# A nanobody against a helix-turn-helix regulator

A methionine on a short helix sat at the centre of this site, flanked by a second methionine and an arginine. The target was a helix-turn-helix transcriptional regulator from the Terrabacteria group, possibly just one domain of it, and the binder was a nanobody. No design was tested at the bench: the structures were predictions, and every statement about binding was drawn from them.

Target sequence: MERPADLLSALGSDTRIKLLRELAERPLCVGMLAMRLGITQSAVSQHLTVLRNAGLVQSDKRGSYVHYSLTNDARERCLAALDEVLPVAHRREDRQ

Starting nanobody: QVQLQESGGGLVQAGGSLRLSCAASAAIKNIPAYGWYRQAPGKERAAAAAAFSDGSYYAADSVKGRFTISRDNAKNTVYLQMNSLKPEDTAVYYCAAFAWASGDGFYWGQGTQVTVSS

Here is the predicted structure of the unmutated complex.
Amino acid sequence: MERPADLLSALGSDTRIKLLRELAERPLCVGMLAMRLGITQSAVSQHLTVLRNAGLVQSDKRGSYVHYSLTNDARERCLAALDEVLPVAHRREDRQ
Amino acid sequence: QVQLQESGGGLVQAGGSLRLSCAASAAIKNIPAYGWYRQAPGKERAAAAAAFSDGSYYAADSVKGRFTISRDNAKNTVYLQMNSLKPEDTAVYYCAAFAWASGDGFYWGQGTQVTVSS
């Protein structure tokens, strides 16, 4: 069961935003993400765990390396969470 | 499997320059990424500068315009030219590389101390 707060909390880090931007361009392994962001592999792994638990990234083993990518519905889930918090001004009211 | 050894650290006065070298045990011409991390007392290790095989670069905001990363493929050596040094640049500097050659990922050198006195 997904809560907007859990998803939005996962986005509440400059580092995690940078990880998502890098992964939006192509899948990458932890080592390349670390070098691209200028942080350690351990730090990248910790942030990726948060993103994976929020359902925003997924992993795929390619030989000796695990590559990360955005989940297919990551954008849609983020937009839905934001819309729940900040609805469009002319949005039609749904009944209770 | 890739061994990295830094040299060129030392004591330098503020405003001075220093060039760090990093000798690699394997050919560096085809590696996807290399760079220089640093760790100041009480701080996390973070990259000062890095270069990528696609021609792009990373530089921390605190060093932009002052530090230049380069390499010499014939010598299997990566360099960091540090100009206009500040006391805040005092740290242990580590050479780093990402390489696919052995199925491994991230490799570190053992570090070289840079101390910038005011």

Residues were numbered sequentially along each chain, without an antibody numbering scheme. The central methionine was the target's Met35, and its neighbours were Met32 and Arg36. The nanobody met them with CDR1, CDR2 and CDR3, its variable loops, while its framework lay against the stretch around the target's Gly38. Each trial altered the template, meaning the best design up to that point, and was ranked against it.

## The methionine patch and its rim

Trial 1 combined A33W, F52W and F98L, and ranked far lower. In the template, the binder's Ala33 (CDR1) rested against the target's Met32 and Met35. Phe52 (CDR2) covered both methionines and Arg36, and Phe98 (CDR3) lay over the target's Cys29, Gly31 and Met32. The variant could not be placed reliably, so its contacts were unknown. Two tryptophans may have crowded the patch, although no single substitution could be blamed.

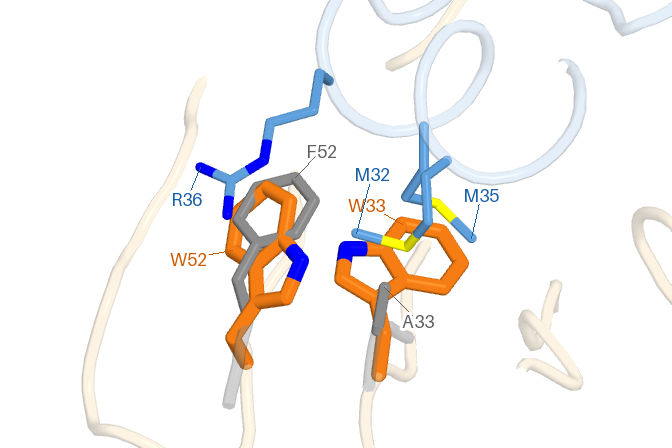
F52W and A33W laid onto the template's pose by the target's Met32, Met35 and Arg36, with old side chains gray, new ones orange and target residues blue. In every panel, a dashed line is a polar contact in that particular model; the discussion ignores those that don't recur across predictions.

Y34K, G103T and G105V, made together in trial 2, also ranked far lower. The binder's Tyr34 in CDR1 had only grazed the target's Met35. In CDR3, Gly103 had brushed the target's Ser64 and Tyr65, and Gly105 just Tyr65. No dependable complex emerged. Lightly engaged residues can still shape a loop, and replacing glycines with β-branched residues could have restricted this one.

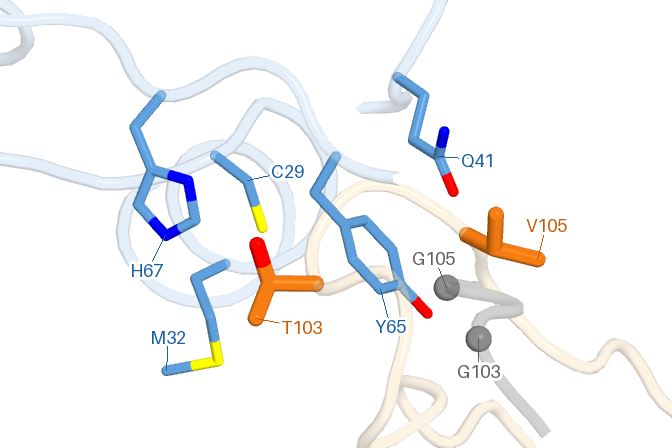
G103T and G105V overlaid on the template's pose, with the target's Cys29, Met32, Gln41, Tyr65 and His67.

Trial 3 made G105R alone, and the design ranked far below the template. A glycine that skimmed the target's Tyr65 became a long, charged residue, and the binding pose became uncertain. Glycine allows backbone angles and close approaches that other residues do not, so CDR3 plausibly needed either flexibility or space here.

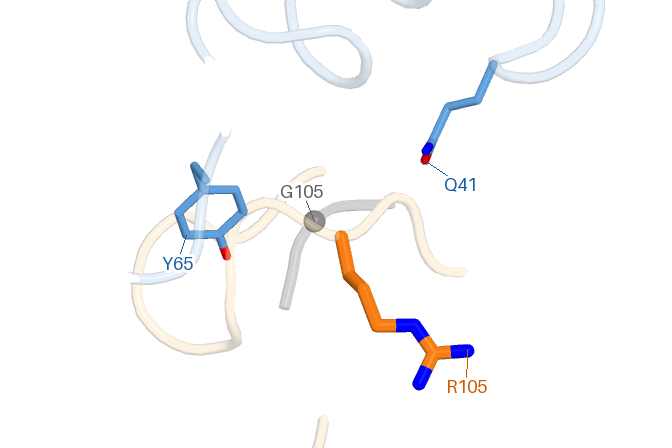
G105R set into the template's pose, with the target's Gln41 and Tyr65.

With G103K, trial 4 ranked lower. The binder's Gly103 had sat at the rim by the target's Ser64 and Tyr65, and the lysine version gave no trustworthy placement. A positive charge may have suited this spot poorly, but the glycine's faint contacts did not settle the matter.

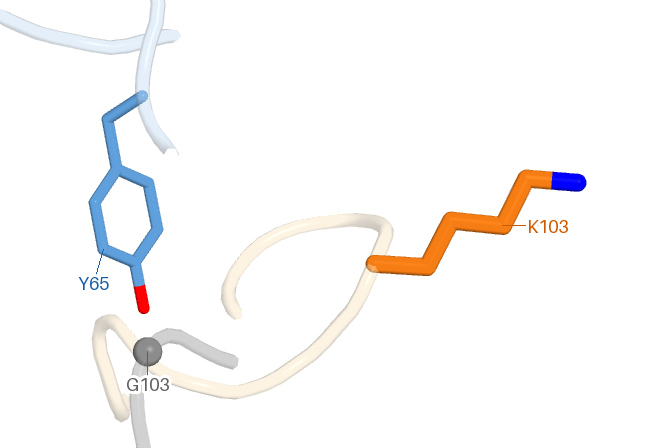
G103K superimposed on the template's pose beside the target's Tyr65.

In trial 5, Y34F ranked lower. The binder's residue lost only its hydroxyl and still grazed the target's Met35, but contacts shifted elsewhere. Binder Ala33 left Met35, and framework Tyr37 lost both its packing against the target's Ile39 and its hydrogen bond to that residue's backbone. Trp100 in CDR3 gained contact with the target's His67. The hydroxyl may therefore have helped to position neighbouring parts of the nanobody.

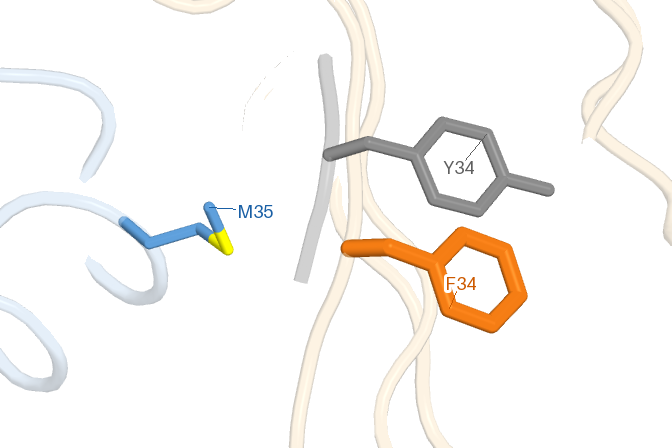
Y34F next to the target's Met35.

## CDR2 and CDR3 around the helix

Trial 6 brought together F52I, G103R and G105V, and ranked far lower. It removed the binder's ring over the target's Met32, Met35 and Arg36, and enlarged both CDR3 glycines near the target's Tyr65. The pose was unresolved. Positions 103 and 105 had already reacted badly to single substitutions, so the isoleucine could not be judged separately.

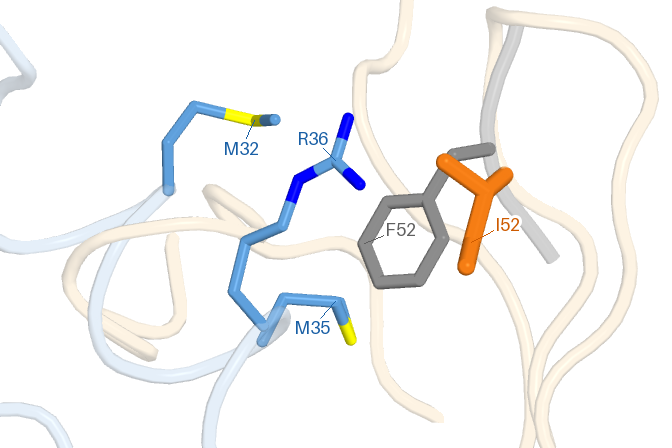
F52I laid onto the template's pose, facing the target's Met32, Met35 and Arg36.

The set F52W, D54S and F106L ranked far lower in trial 7. Besides enlarging the binder's ring at 52, it removed the charge of Asp54 (CDR2), which had formed a salt bridge with the target's Arg36. It also shrank Phe106 (CDR3), which had lain against the target's Gly31, Met35 and Gln41. With no reliable model of the complex, these effects could not be told apart.

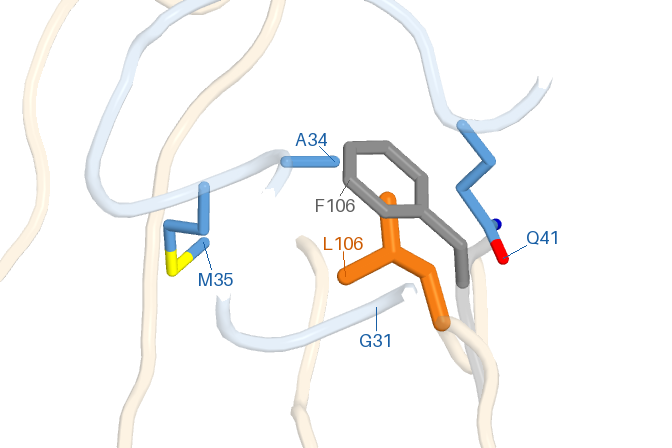
F106L with the target's Gly31, Ala34, Met35 and Gln41.

Trial 8, carrying P32A, A97K and F98W, likewise ranked far lower. The binder's Pro32 in CDR1 had leaned on the target's Met32, Ala97 at the base of CDR3 had just reached Met35, and Phe98 had covered the start of the helix. The prediction settled on no clear arrangement. A looser CDR1, a charge near methionine and an oversized ring were all possible causes.

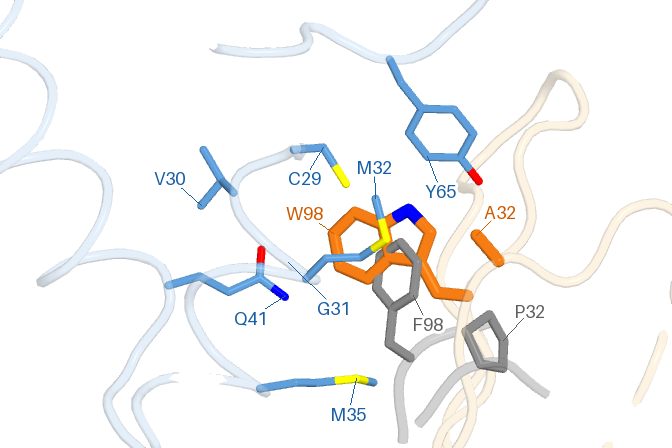
F98W and P32A with the target's Cys29, Val30, Gly31, Met32, Met35, Gln41 and Tyr65.

G35I, G103F and F106I left trial 9 ranked far beneath the template. The binder's Gly35, at the end of CDR1, had been in slight contact with the target's Met35, so an isoleucine there may have taken space the methionine needed. The variant also added a ring near the target's Tyr65 and removed one beside Gln41. Its placement was too doubtful to separate these explanations.

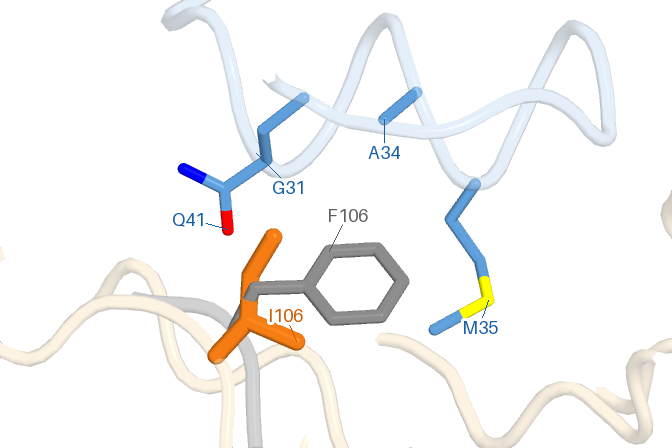
F106I overlaid on the template's pose, with the target's Gly31, Ala34, Met35 and Gln41.

## Aromatic side chains facing Met35

Trial 10 tested F52Y by itself and ranked far lower. The binder's Phe52 had spanned the target's Met32, Met35 and Arg36, and one added hydroxyl was enough to leave the pose in doubt. Methionine packs well against aromatic faces, whereas a buried hydroxyl needs both room and a hydrogen-bond partner. The result suggested a close fit to phenylalanine's particular shape and nonpolar character.

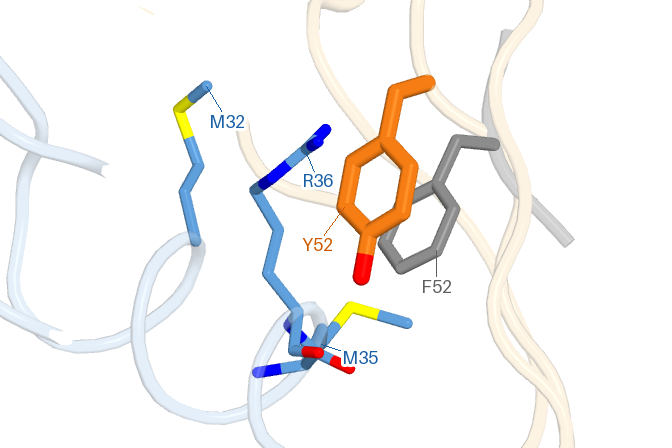
F52Y beside the target's Met32, Met35 and Arg36.

Y34I, the only substitution in trial 11, ranked far lower. The binder's tyrosine had scarcely met the target's Met35, yet the isoleucine variant had no credible docked position. That light contact did not explain the drop. Since phenylalanine had cost less, both ring and hydroxyl probably helped to support the nanobody's binding surface.

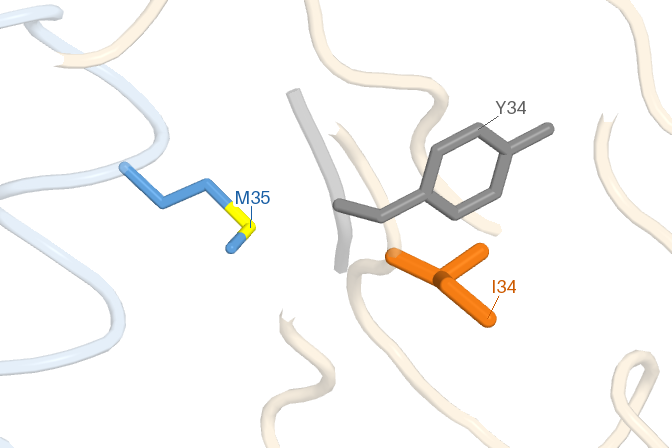
Y34I near the target's Met35.

Trial 12 introduced F52E, G103D and D104N, and came out ranked far lower. The binder's Gly103 and Asp104 had both been marginal neighbours of the target's Tyr65. Glutamate at 52 could in principle have paired with the target's Arg36, but it also put a charge where a ring had covered the methionines. The complex was not predicted well enough to check either idea.

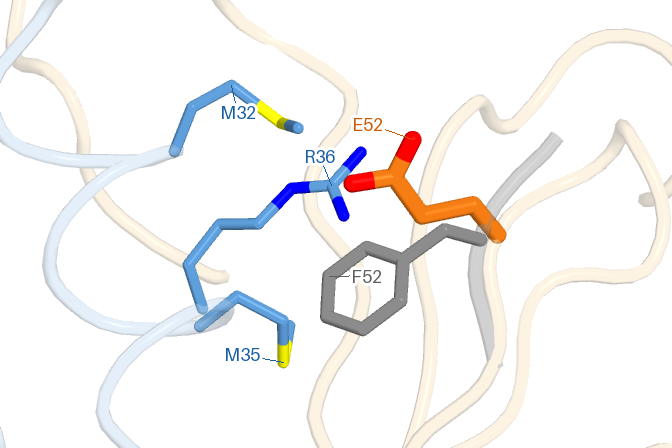
F52E placed in the template's pose against the target's Met32, Met35 and Arg36.

In trial 13, F98V, G103L and F106L together ranked higher. The binder's Val98 gave up the target's Cys29, kept Gly31 and Met32, and reached Met35. Leu106 kept Gly31 and Gln41 but let go of Met35, while Leu103 only brushed Ser64 and Tyr65, as the glycine had. A new backbone-to-backbone hydrogen bond joined binder Asp104 to the target's Gly31.

Smaller side chains may have let CDR3 settle more snugly against the helix, though the credit belonged to the set. F106L had also appeared in trial 7, so that design's poor rank had not ruled out each of its parts. All three substitutions were carried into the new template.

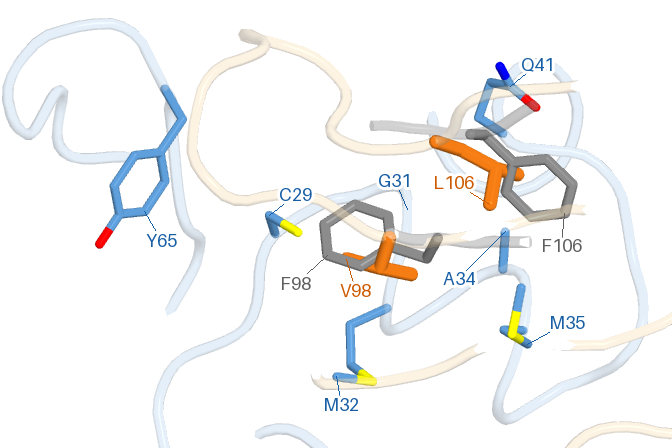
F98V and F106L with the target's Cys29, Gly31, Met32, Ala34, Met35, Gln41 and Tyr65.

## The edges near Ser64 and Arg36

S102E ranked about level with the template in trial 14 and was not kept. Serine and glutamate at this CDR3 position both made only glancing contact with the target's Ser64 and Tyr65. The side chain probably faced mostly solvent, where a charge made little difference.

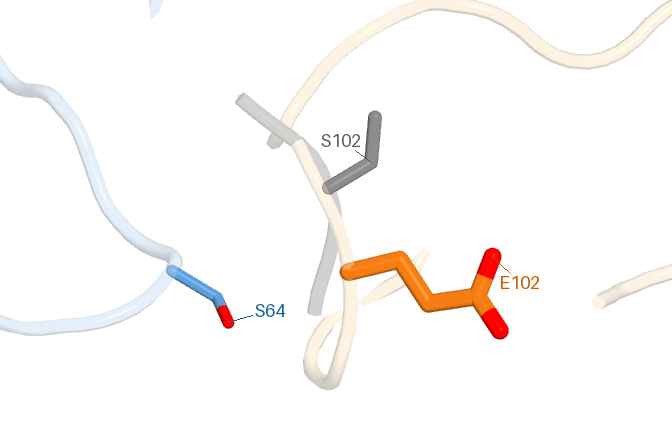
S102E near the target's Ser64.

Trial 15 joined F52L, Y58F and L106P, and ranked far lower. The binder lost its ring over the methionines and the hydroxyl of Tyr58 (CDR2), which had rested on the target's Gly38. Proline, which constrains the backbone, replaced the leucine against the target's Gly31 and Gln41. No convincing pose remained, and the causes could not be separated.

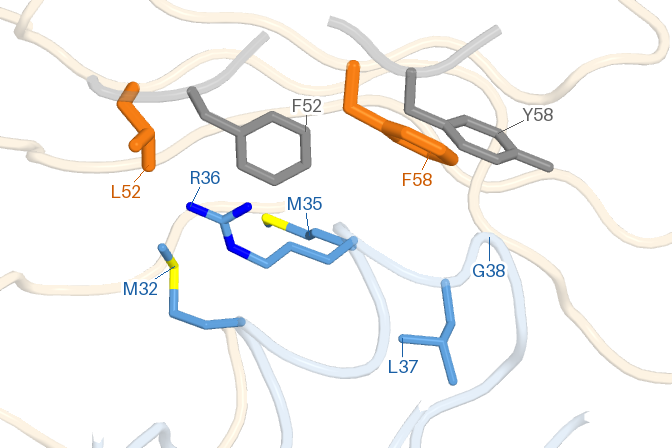
F52L and Y58F with the target's Met32, Met35, Arg36, Leu37 and Gly38.

With Y58K, trial 16 ranked higher, and the lysine was kept. Where the binder's tyrosine had lain on the target's Gly38, Lys58 ran alongside Arg36 and hydrogen-bonded to its backbone. This brought like charges close, and the binder lost the Asp54 salt bridge and Ser56 hydrogen bond to Arg36, along with the Asp104 bond to Gly31.

In exchange, binder Tyr37 gained contact with the target's Gly38, Leu103 met Val66, and framework Trp108 hydrogen-bonded to Gln41. Backbone carbonyls at the end of a helix make good partners for lysine, and that bond, with the wider repacking, apparently outweighed the losses.

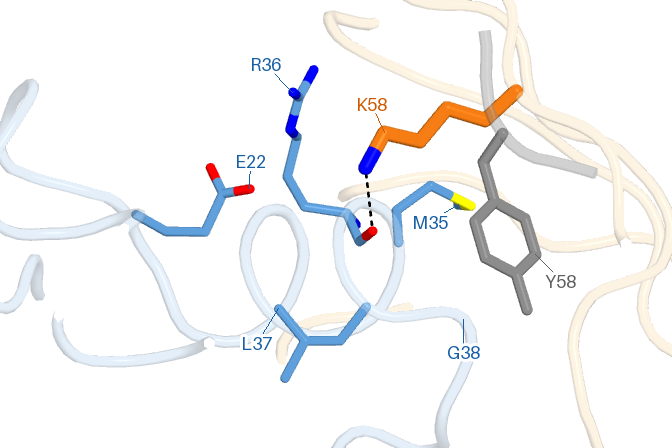
Y58K with the target's Glu22, Met35, Arg36, Leu37 and Gly38.

## What the target asked of a binder

The best design overall carried Y58K, F98V, G103L and F106L. It ranked far higher than the starting nanobody, and its interface was predicted with confidence.

Final nanobody: QVQLQESGGGLVQAGGSLRLSCAASAAIKNIPAYGWYRQAPGKERAAAAAAFSDGSYKAADSVKGRFTISRDNAKNTVYLQMNSLKPEDTAVYYCAAVAWASLDGLYWGQGTQVTVSS

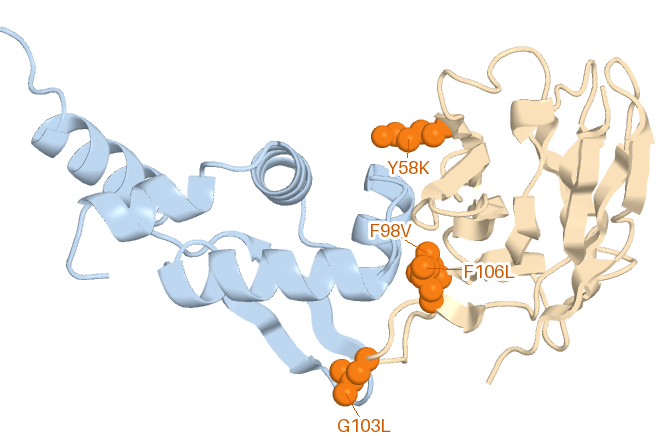
The whole final complex, with the target pale blue, the binder pale orange and side chains that differ from the start shown as orange spheres.

The predictions favored a close, nonpolar cover for the target's Met32 and Met35, supplied by the binder's Pro32, Ala33, Ala50, Phe52 and Val98. In CDR3 they favored aliphatic side chains as a set, with Val98 accompanied by Leu103 against the target's Val66 and Leu106 against Gly31, Ala34 and Gln41.

Around that core, the favored polar contacts went largely to the target's backbone: binder Tyr37 to Ala34 and Ile39, the backbone of Ala47 to Gly38, and Lys58 to Arg36. Binder Trp108 engaged Gln41, while a salt bridge to Arg36 was dispensable in the presence of Lys58.

The predictions argued for keeping the binder's Phe52, Tyr34 and Gly105, although the last two hardly touched the target. The clearest things to avoid were tyrosine at 52, phenylalanine or isoleucine at 34, arginine at 105 and lysine at 103, each of which lowered the rank on its own.